Sequence changes in a minibinder against a Panacea domain protein

The target is Antitoxin SocA-like Panacea domain-containing protein from Mycoplasmatota.

Target sequence: MIMYKKYSYKDISDWFLAKESMTHKKLQKLTYYAEAWSWALLKHGILNDTAFQAWIHGPVSPELWEVYKNYGWNDIPKKDLRNDYLFDEKTLDVLDAVWTTYGQKSGYELECLSHSEDPWKKARNGLLEFQPSNNVINSEDMKIYYISIYNGD

Starting binder sequence: MSETEKLIKSNSKYDSDMKKLLKDFFKFIIRVYKYSKENGLFDSDYFPQLYDLEREAKEGEEFLKK

The predicted pose of the binder on its target:
Amino acid sequence: MIMYKKYSYKDISDWFLAKESMTHKKLQKLTYYAEAWSWALLKHGILNDTAFQAWIHGPVSPELWEVYKNYGWNDIPKKDLRNDYLFDEKTLDVLDAVWTTYGQKSGYELECLSHSEDPWKKARNGLLEFQPSNNVINSEDMKIYYISIYNGD
Amino acid sequence: MSETEKLIKSNSKYDSDMKKLLKDFFKFIIRVYKYSKENGLFDSDYFPQLYDLEREAKEGEEFLKK
Repeated sequence: MIMYKKYSYKDISDWFLAKESMTHKKLQKLTYYAEAWSWALLKHGILNDTAFQAWIHGPVSPELWEVYKNYGWNDIPKKDLRNDYLFDEKTLDVLDAVWTTYGQKSGYELECLSHSEDPWKKARNGLLEFQPSNNVINSEDMKIYYISIYNGD
Repeated sequence: MSETEKLIKSNSKYDSDMKKLLKDFFKFIIRVYKYSKENGLFDSDYFPQLYDLEREAKEGEEFLKK
């Protein structure tokens, strides 16, 4: 049996905040893509204490939202200290790839992108377009979809 | 091919469409805001995801003027 090291949403999100200050919206999406691409690239998730829900705003971790909700639309300050030492090499490779791919996009661009992708859309099947939802985004849907993108399907 | 190069390649098709996607997204946000306001959904404690909709709708209106 292989035991995969997993990490707190706080540790993963702090890794992104060590790169630059950003809105809560952007932080949520970067953290989501780290989990989603971990499923595609590592064949397992990397988070041990949250699940993403299919909110109006795209994929959202409620636990991460509770931490930063009072910032509203303001930027969360950059973290002064990097926490790279917490993560194994494969996890760092995924985090670096996610940052390189998505880090230049705005929170609105990332939210918009997530709305166009199967994992969020499937978690909202049977809902009205504007209907709020706490439905959990299925990790198998993440794996299938992002593998298909990775392979060029 | 590095994992970074593979991710960049796999997402290249979305970059050319991003402006159109953002226009459709902001139109959606504005519709959700108007519906939520008219139907009193902001009084619901069960869906925190309705926070900031007024601010987002205003930003959407500014974006759509471009």

All structures and binding outcomes described here are computed predictions, not measurements.

1. F25Y changes a helix 1 residue that lies against target E111, C112 and H115. Carrying it, the binder is predicted to bind better than the starting baseline, and this design becomes the baseline. Y25 keeps those contacts and adds a hydrogen bond to E111. Tyrosine may suit this partly polar patch, though the bond need not be the cause.

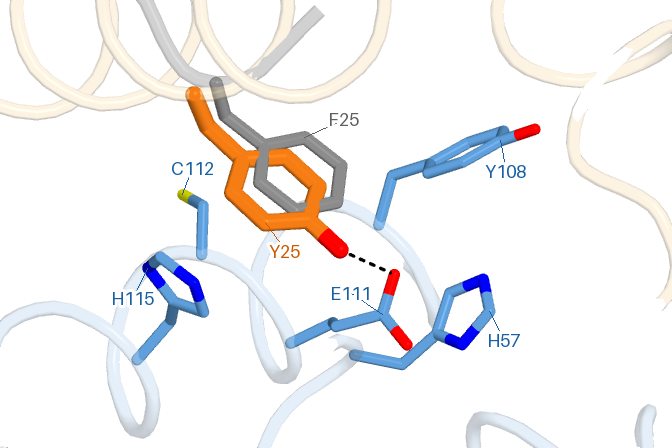
F25Y beside target E111, C112 and H115, with the old side chain gray, the new one orange and target residues blue. Throughout, dashed lines are the polar contacts of just the one model drawn; the text follows the consensus of the predictions, so the two can differ.

2. Y35K replaces a helix 1 ring resting on target F130. Scoring it suggests unchanged binding, and the baseline stands. K35 still meets F130, as binder N39 and L41 now do, perhaps compensating for the lost ring.

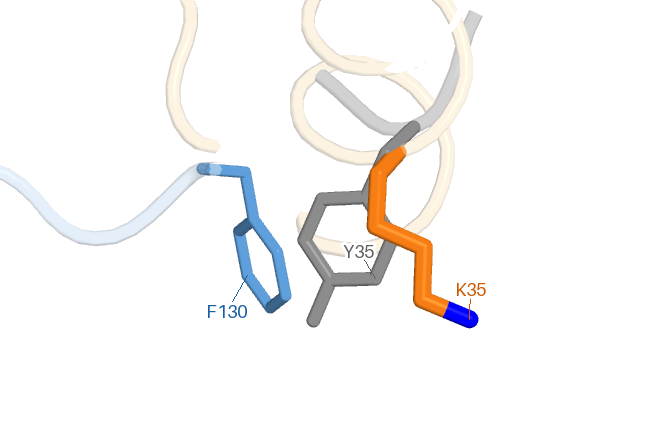
Y35K beside target F130.

3. L7F enlarges a helix 1 residue touching target W37, A97 and T101. Once it is in place, the binder is predicted to bind as before, so L7 stays. F7 contacts target Y150 instead, apparently trading one hydrophobic surface for another.

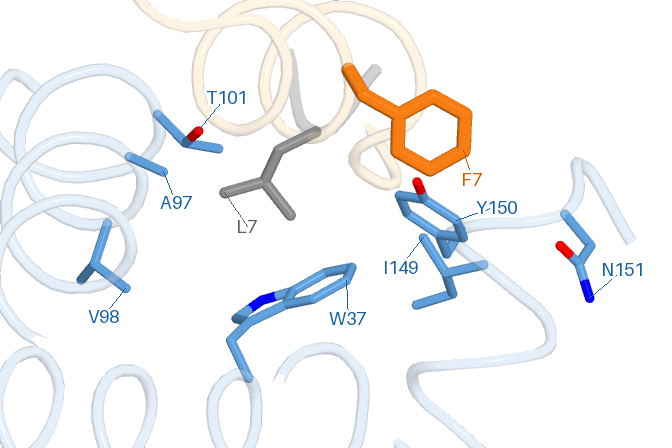
L7F among target W37, A97, T101 and Y150.

4. L53S+E59D alters helix 2, where L53 touches target H57 and E59 hydrogen-bonds to target Y108. If both changes are made, predicted binding stays put, and neither is kept. S53 only grazes H57, while D59 preserves the bond, suggesting that a shorter acid can still reach Y108.

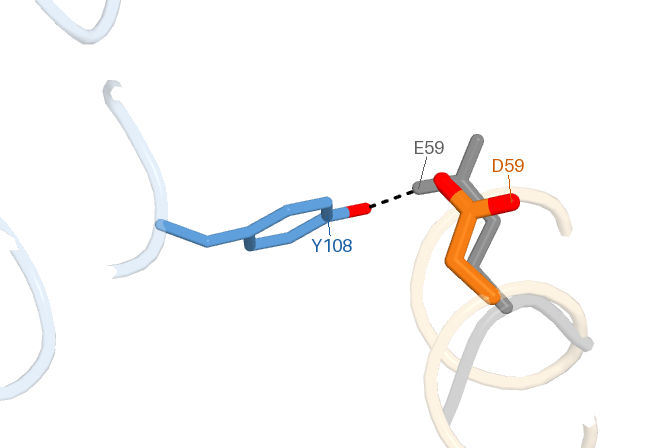
E59D beside target Y108.

5. I8L changes a helix 1 contact with target T100. Carrying it, the binder is level with the baseline in predicted binding, so I8 stays. L8 shifts to target T101, and binder N11 loses its hydrogen bond to target Y102. The two similarly sized side chains may serve equally well.

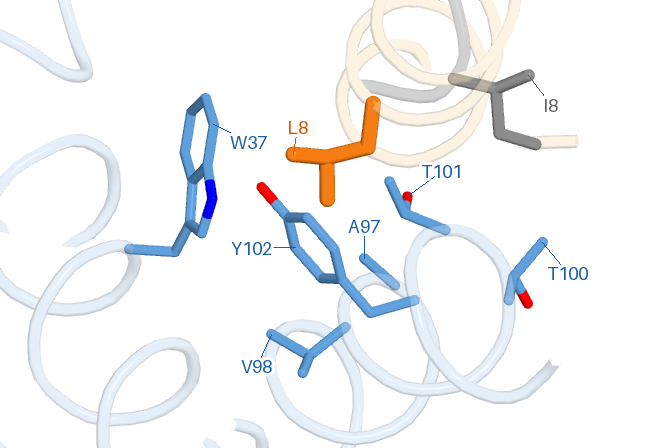
I8L near target T100, T101 and Y102.

6. L7V shortens the leucine lying on target W37, A97 and T101. Scoring suggests much the same binding, and the baseline holds. V7 touches target W37 and Y150, so this site seems to tolerate hydrophobic residues of several sizes.

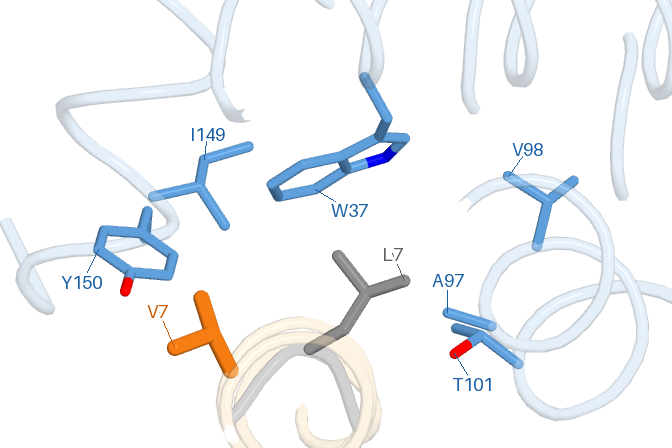
L7V among target W37, A97, T101 and Y150.

7. E3L+D52G removes two acids: helix 1 residue E3 hydrogen-bonds to target Y150, and loop residue D52 grazes target G72. Once both are replaced, the binder is predicted to bind more tightly and becomes the baseline. L3 nestles against target L41, D93, A97 and Y150, while G52 scarcely reaches target W73. Broader hydrophobic packing is a plausible reason, but neither change is tested alone.

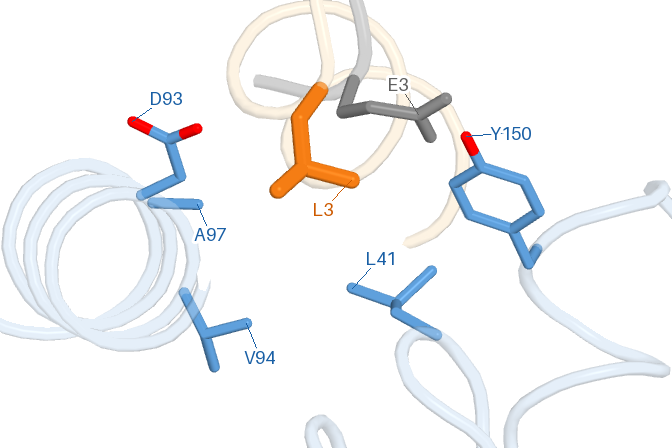
E3L among target L41, D93, A97 and Y150.

8. F47D replaces a loop ring that only brushes target P132 in the baseline. If this change is made, predicted binding holds steady, and F47 is retained. D47 lies against P132, suggesting that this contact does not require an aromatic residue.

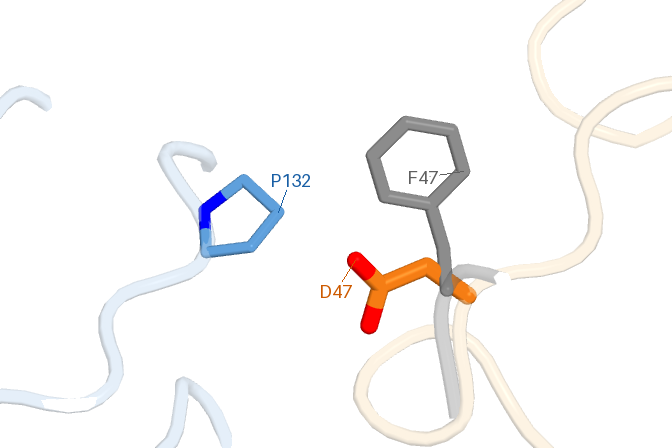
F47D beside target P132.

9. I8K+R55E changes I8, now lightly touching target T100 and T101, and helix 2 residue R55, which rests on target W73. Carrying both, the binder is impaired in predicted binding, and the baseline stands. K8 meets T101 and E55 stays on W73, but binder Y25 and Q49 lose hydrogen bonds to target H57, and Q49 another to target S133. An acid may suit the tryptophan ring less than arginine does, although the two effects are not separated.

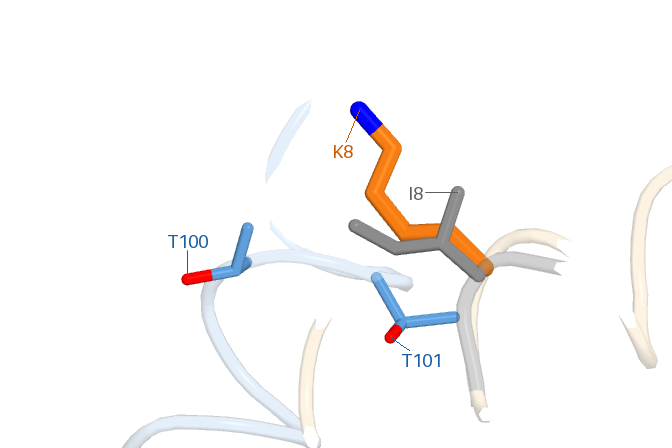
I8K beside target T100 and T101.

10. N11I+E59D alters helix 1 residue N11, which touches target T101 and hydrogen-bonds to target Y102, and E59, the partner of target Y108. Scoring suggests better binding, and both changes join the baseline. I11 contacts T101 and Y102 without the bond, while D59 keeps its bond to Y108. Nonpolar packing at position 11 may outweigh the lost bond, but no design isolates it.

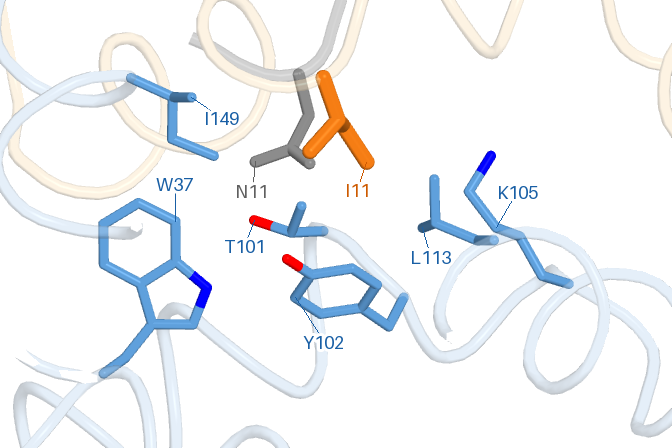
N11I near target W37, T101 and Y102.

11. S10Y+M18H changes helix 1, where S10 touches target W37 and bonds to the target I149 backbone, and M18 lies on target E109. Once both are introduced, the binder is predicted to bind more loosely, and neither is kept. Y10 hydrogen-bonds to target E117 and Y145, and H18 to E109, but the I149 bond disappears, as does that from binder Y14 to Y145. The new bonds may not repay those displaced.

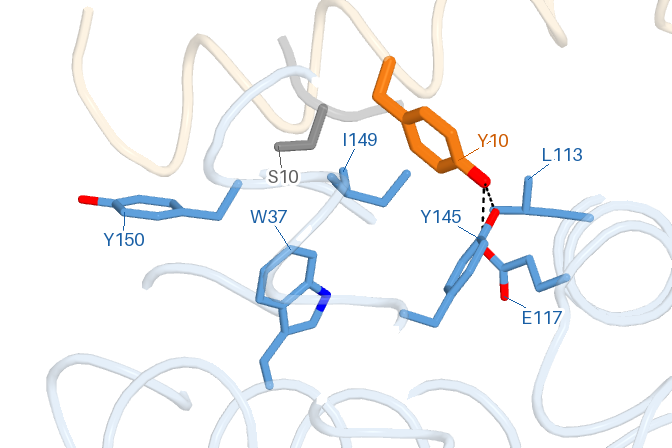
S10Y among target L113, E117, Y145 and I149.

12. F26Q replaces a helix 1 ring set against target Y108. If it is made, predicted binding falls sharply, so F26 stays. Q26 touches and hydrogen-bonds to Y108, yet a flexible amide is probably a poor substitute for packing between two rings.

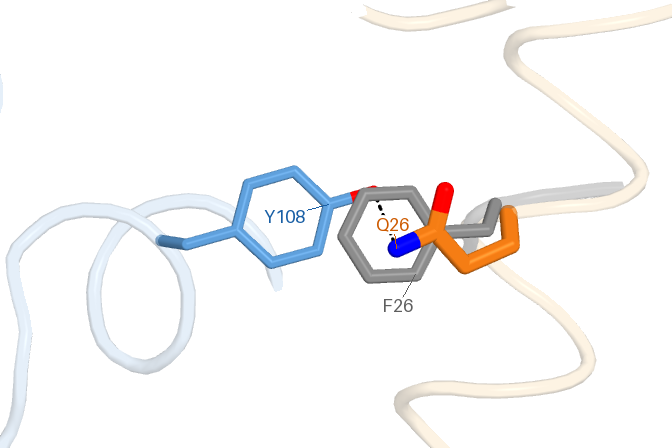
F26Q beside target Y108.

13. Y51F removes the hydroxyl from a loop residue touching target W65. Carrying it, the binder is improved in predicted binding and becomes the baseline. F51 has no consistent target contact, while binder E56 gains packing with target H57. These contacts do not clearly explain the gain.

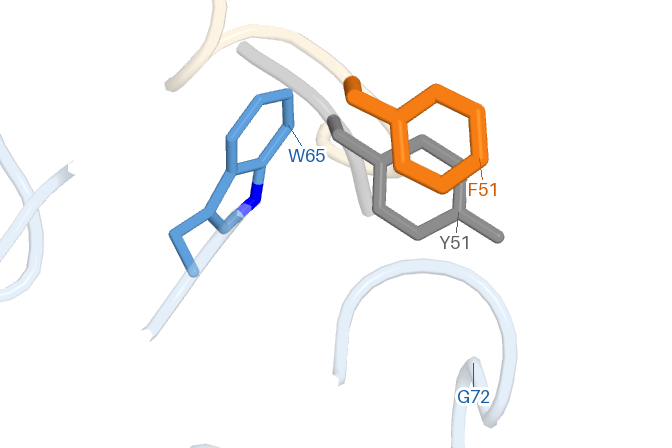
Y51F near target W65 and G72.

14. I8K+F28Y alters helix 1, where I8 touches target T101 and F28 sits against target I56, H115 and F130. Scoring suggests poorer binding, and the baseline holds. K8 reaches target T100 and T101, while Y28 leaves F130 and hydrogen-bonds to the target E129 backbone. Either the added charge or the altered ring contacts could be responsible.

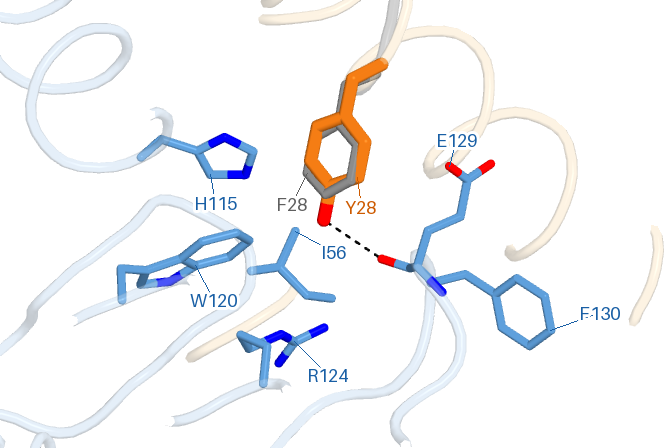
F28Y among target I56, H115, E129 and F130.

15. Y25M replaces the tyrosine that touches target Y108, E111, C112 and H115 and hydrogen-bonds to E111. Once it is in place, the binder is expected to bind as before, and Y25 is retained. M25 covers the same residues, and binder L21 now reaches C112. Packing can apparently stand in for the hydrogen bond.

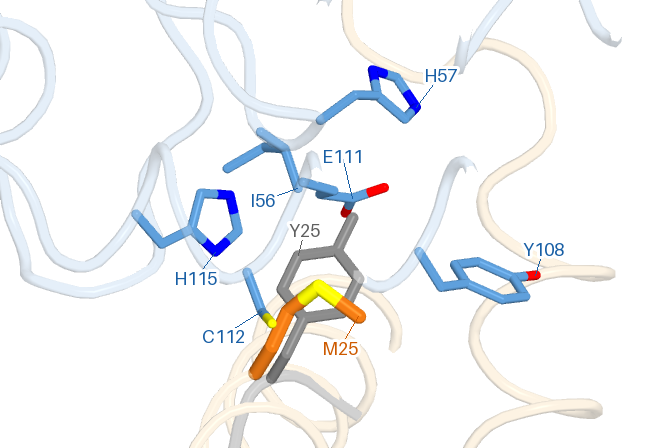
Y25M among target Y108, E111, C112 and H115.

16. F28Y alone adds a hydroxyl to the ring contacting target I56, H115 and F130. If this change is made, predicted binding goes down, so F28 stays. Y28 again exchanges F130 for target E129, and binder Y14 loses contact with target S116. The hydroxyl probably disturbs the ring's fit, which could account for design 14 without I8K.

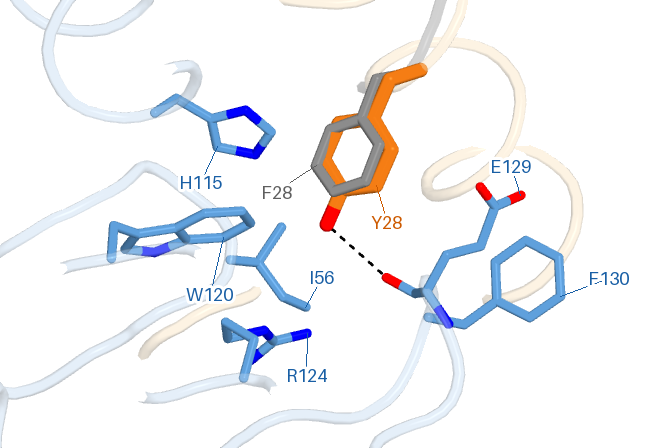
F28Y near target I56, H115, E129 and F130.

17. S10A+E56S changes S10, bonded to the target I149 backbone, and helix 2 residue E56, which forms a salt bridge with target K25 and a hydrogen bond with target H57. Carrying both, the binder is impaired in predicted binding, and neither is kept. A10 touches I149 without bonding, and S56 hardly reaches its former partners. Losing either set of polar contacts could explain the decline.

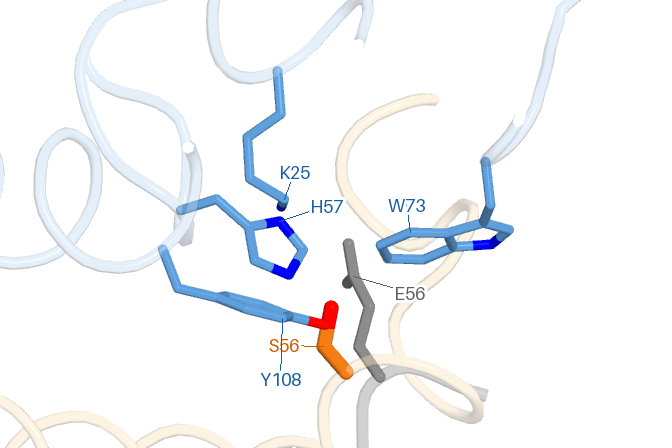
E56S among target K25, H57, W73 and Y108.

18. S10A+L53I changes S10, which contacts target W37 and I149, and L53, now resting on target I56. Scoring suggests weaker binding, and the baseline stands. A10 loses W37 and the backbone bond, while I53 leaves I56 and only skims target H57. The recurrence of S10A hints that the serine matters, though the β-branched isoleucine may also fit helix 2 poorly.

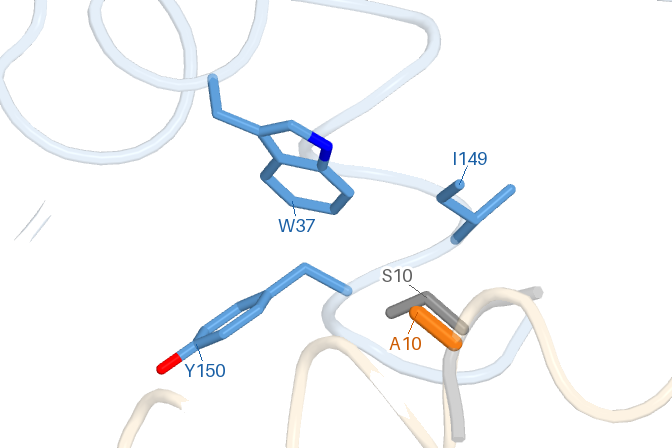
S10A near target W37, I149 and Y150.

The best overall is design 13, which carries E3L+N11I+F25Y+Y51F+D52G+E59D. It is predicted to bind far better than the starting binder, with a confidently modelled interface.

Final binder sequence: MSLTEKLIKSISKYDSDMKKLLKDYFKFIIRVYKYSKENGLFDSDYFPQLFGLEREAKDGEEFLKK

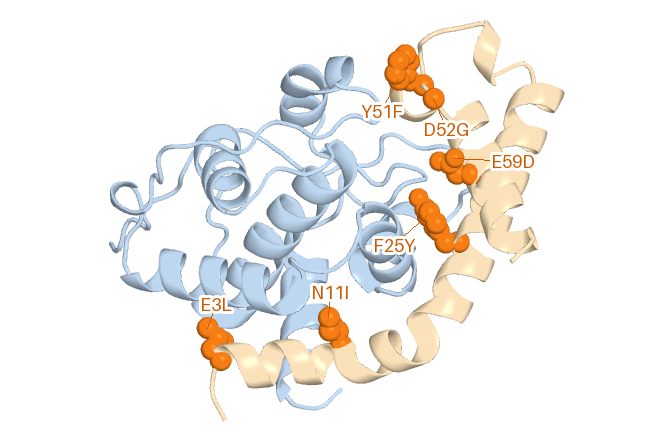
The final complex, with the target pale blue, the binder pale orange and side chains differing from the start as orange spheres.

The predictions favor a largely hydrophobic face on binder helix 1, most clearly F26 against target Y108 and F28 against target I56, H115 and F130. Position 25 does better with tyrosine than phenylalanine and also accepts methionine. L3 near target Y150 and I11 near target Y102 are favored within paired changes, alongside G52 and D59 respectively. Loop position 51 prefers phenylalanine to tyrosine, position 7 accepts several hydrophobic sizes, and positions 35 and 47 tolerate lysine and aspartate respectively.

On the less certain evidence of paired changes, the predictions also favor keeping a small hydrogen-bond donor at binder position 10, glutamate at 56 facing target K25 and H57, and arginine at 55 on target W73. They disfavor a polar amide at 26 and a hydroxyl on the ring at 28, even though each adds a hydrogen bond.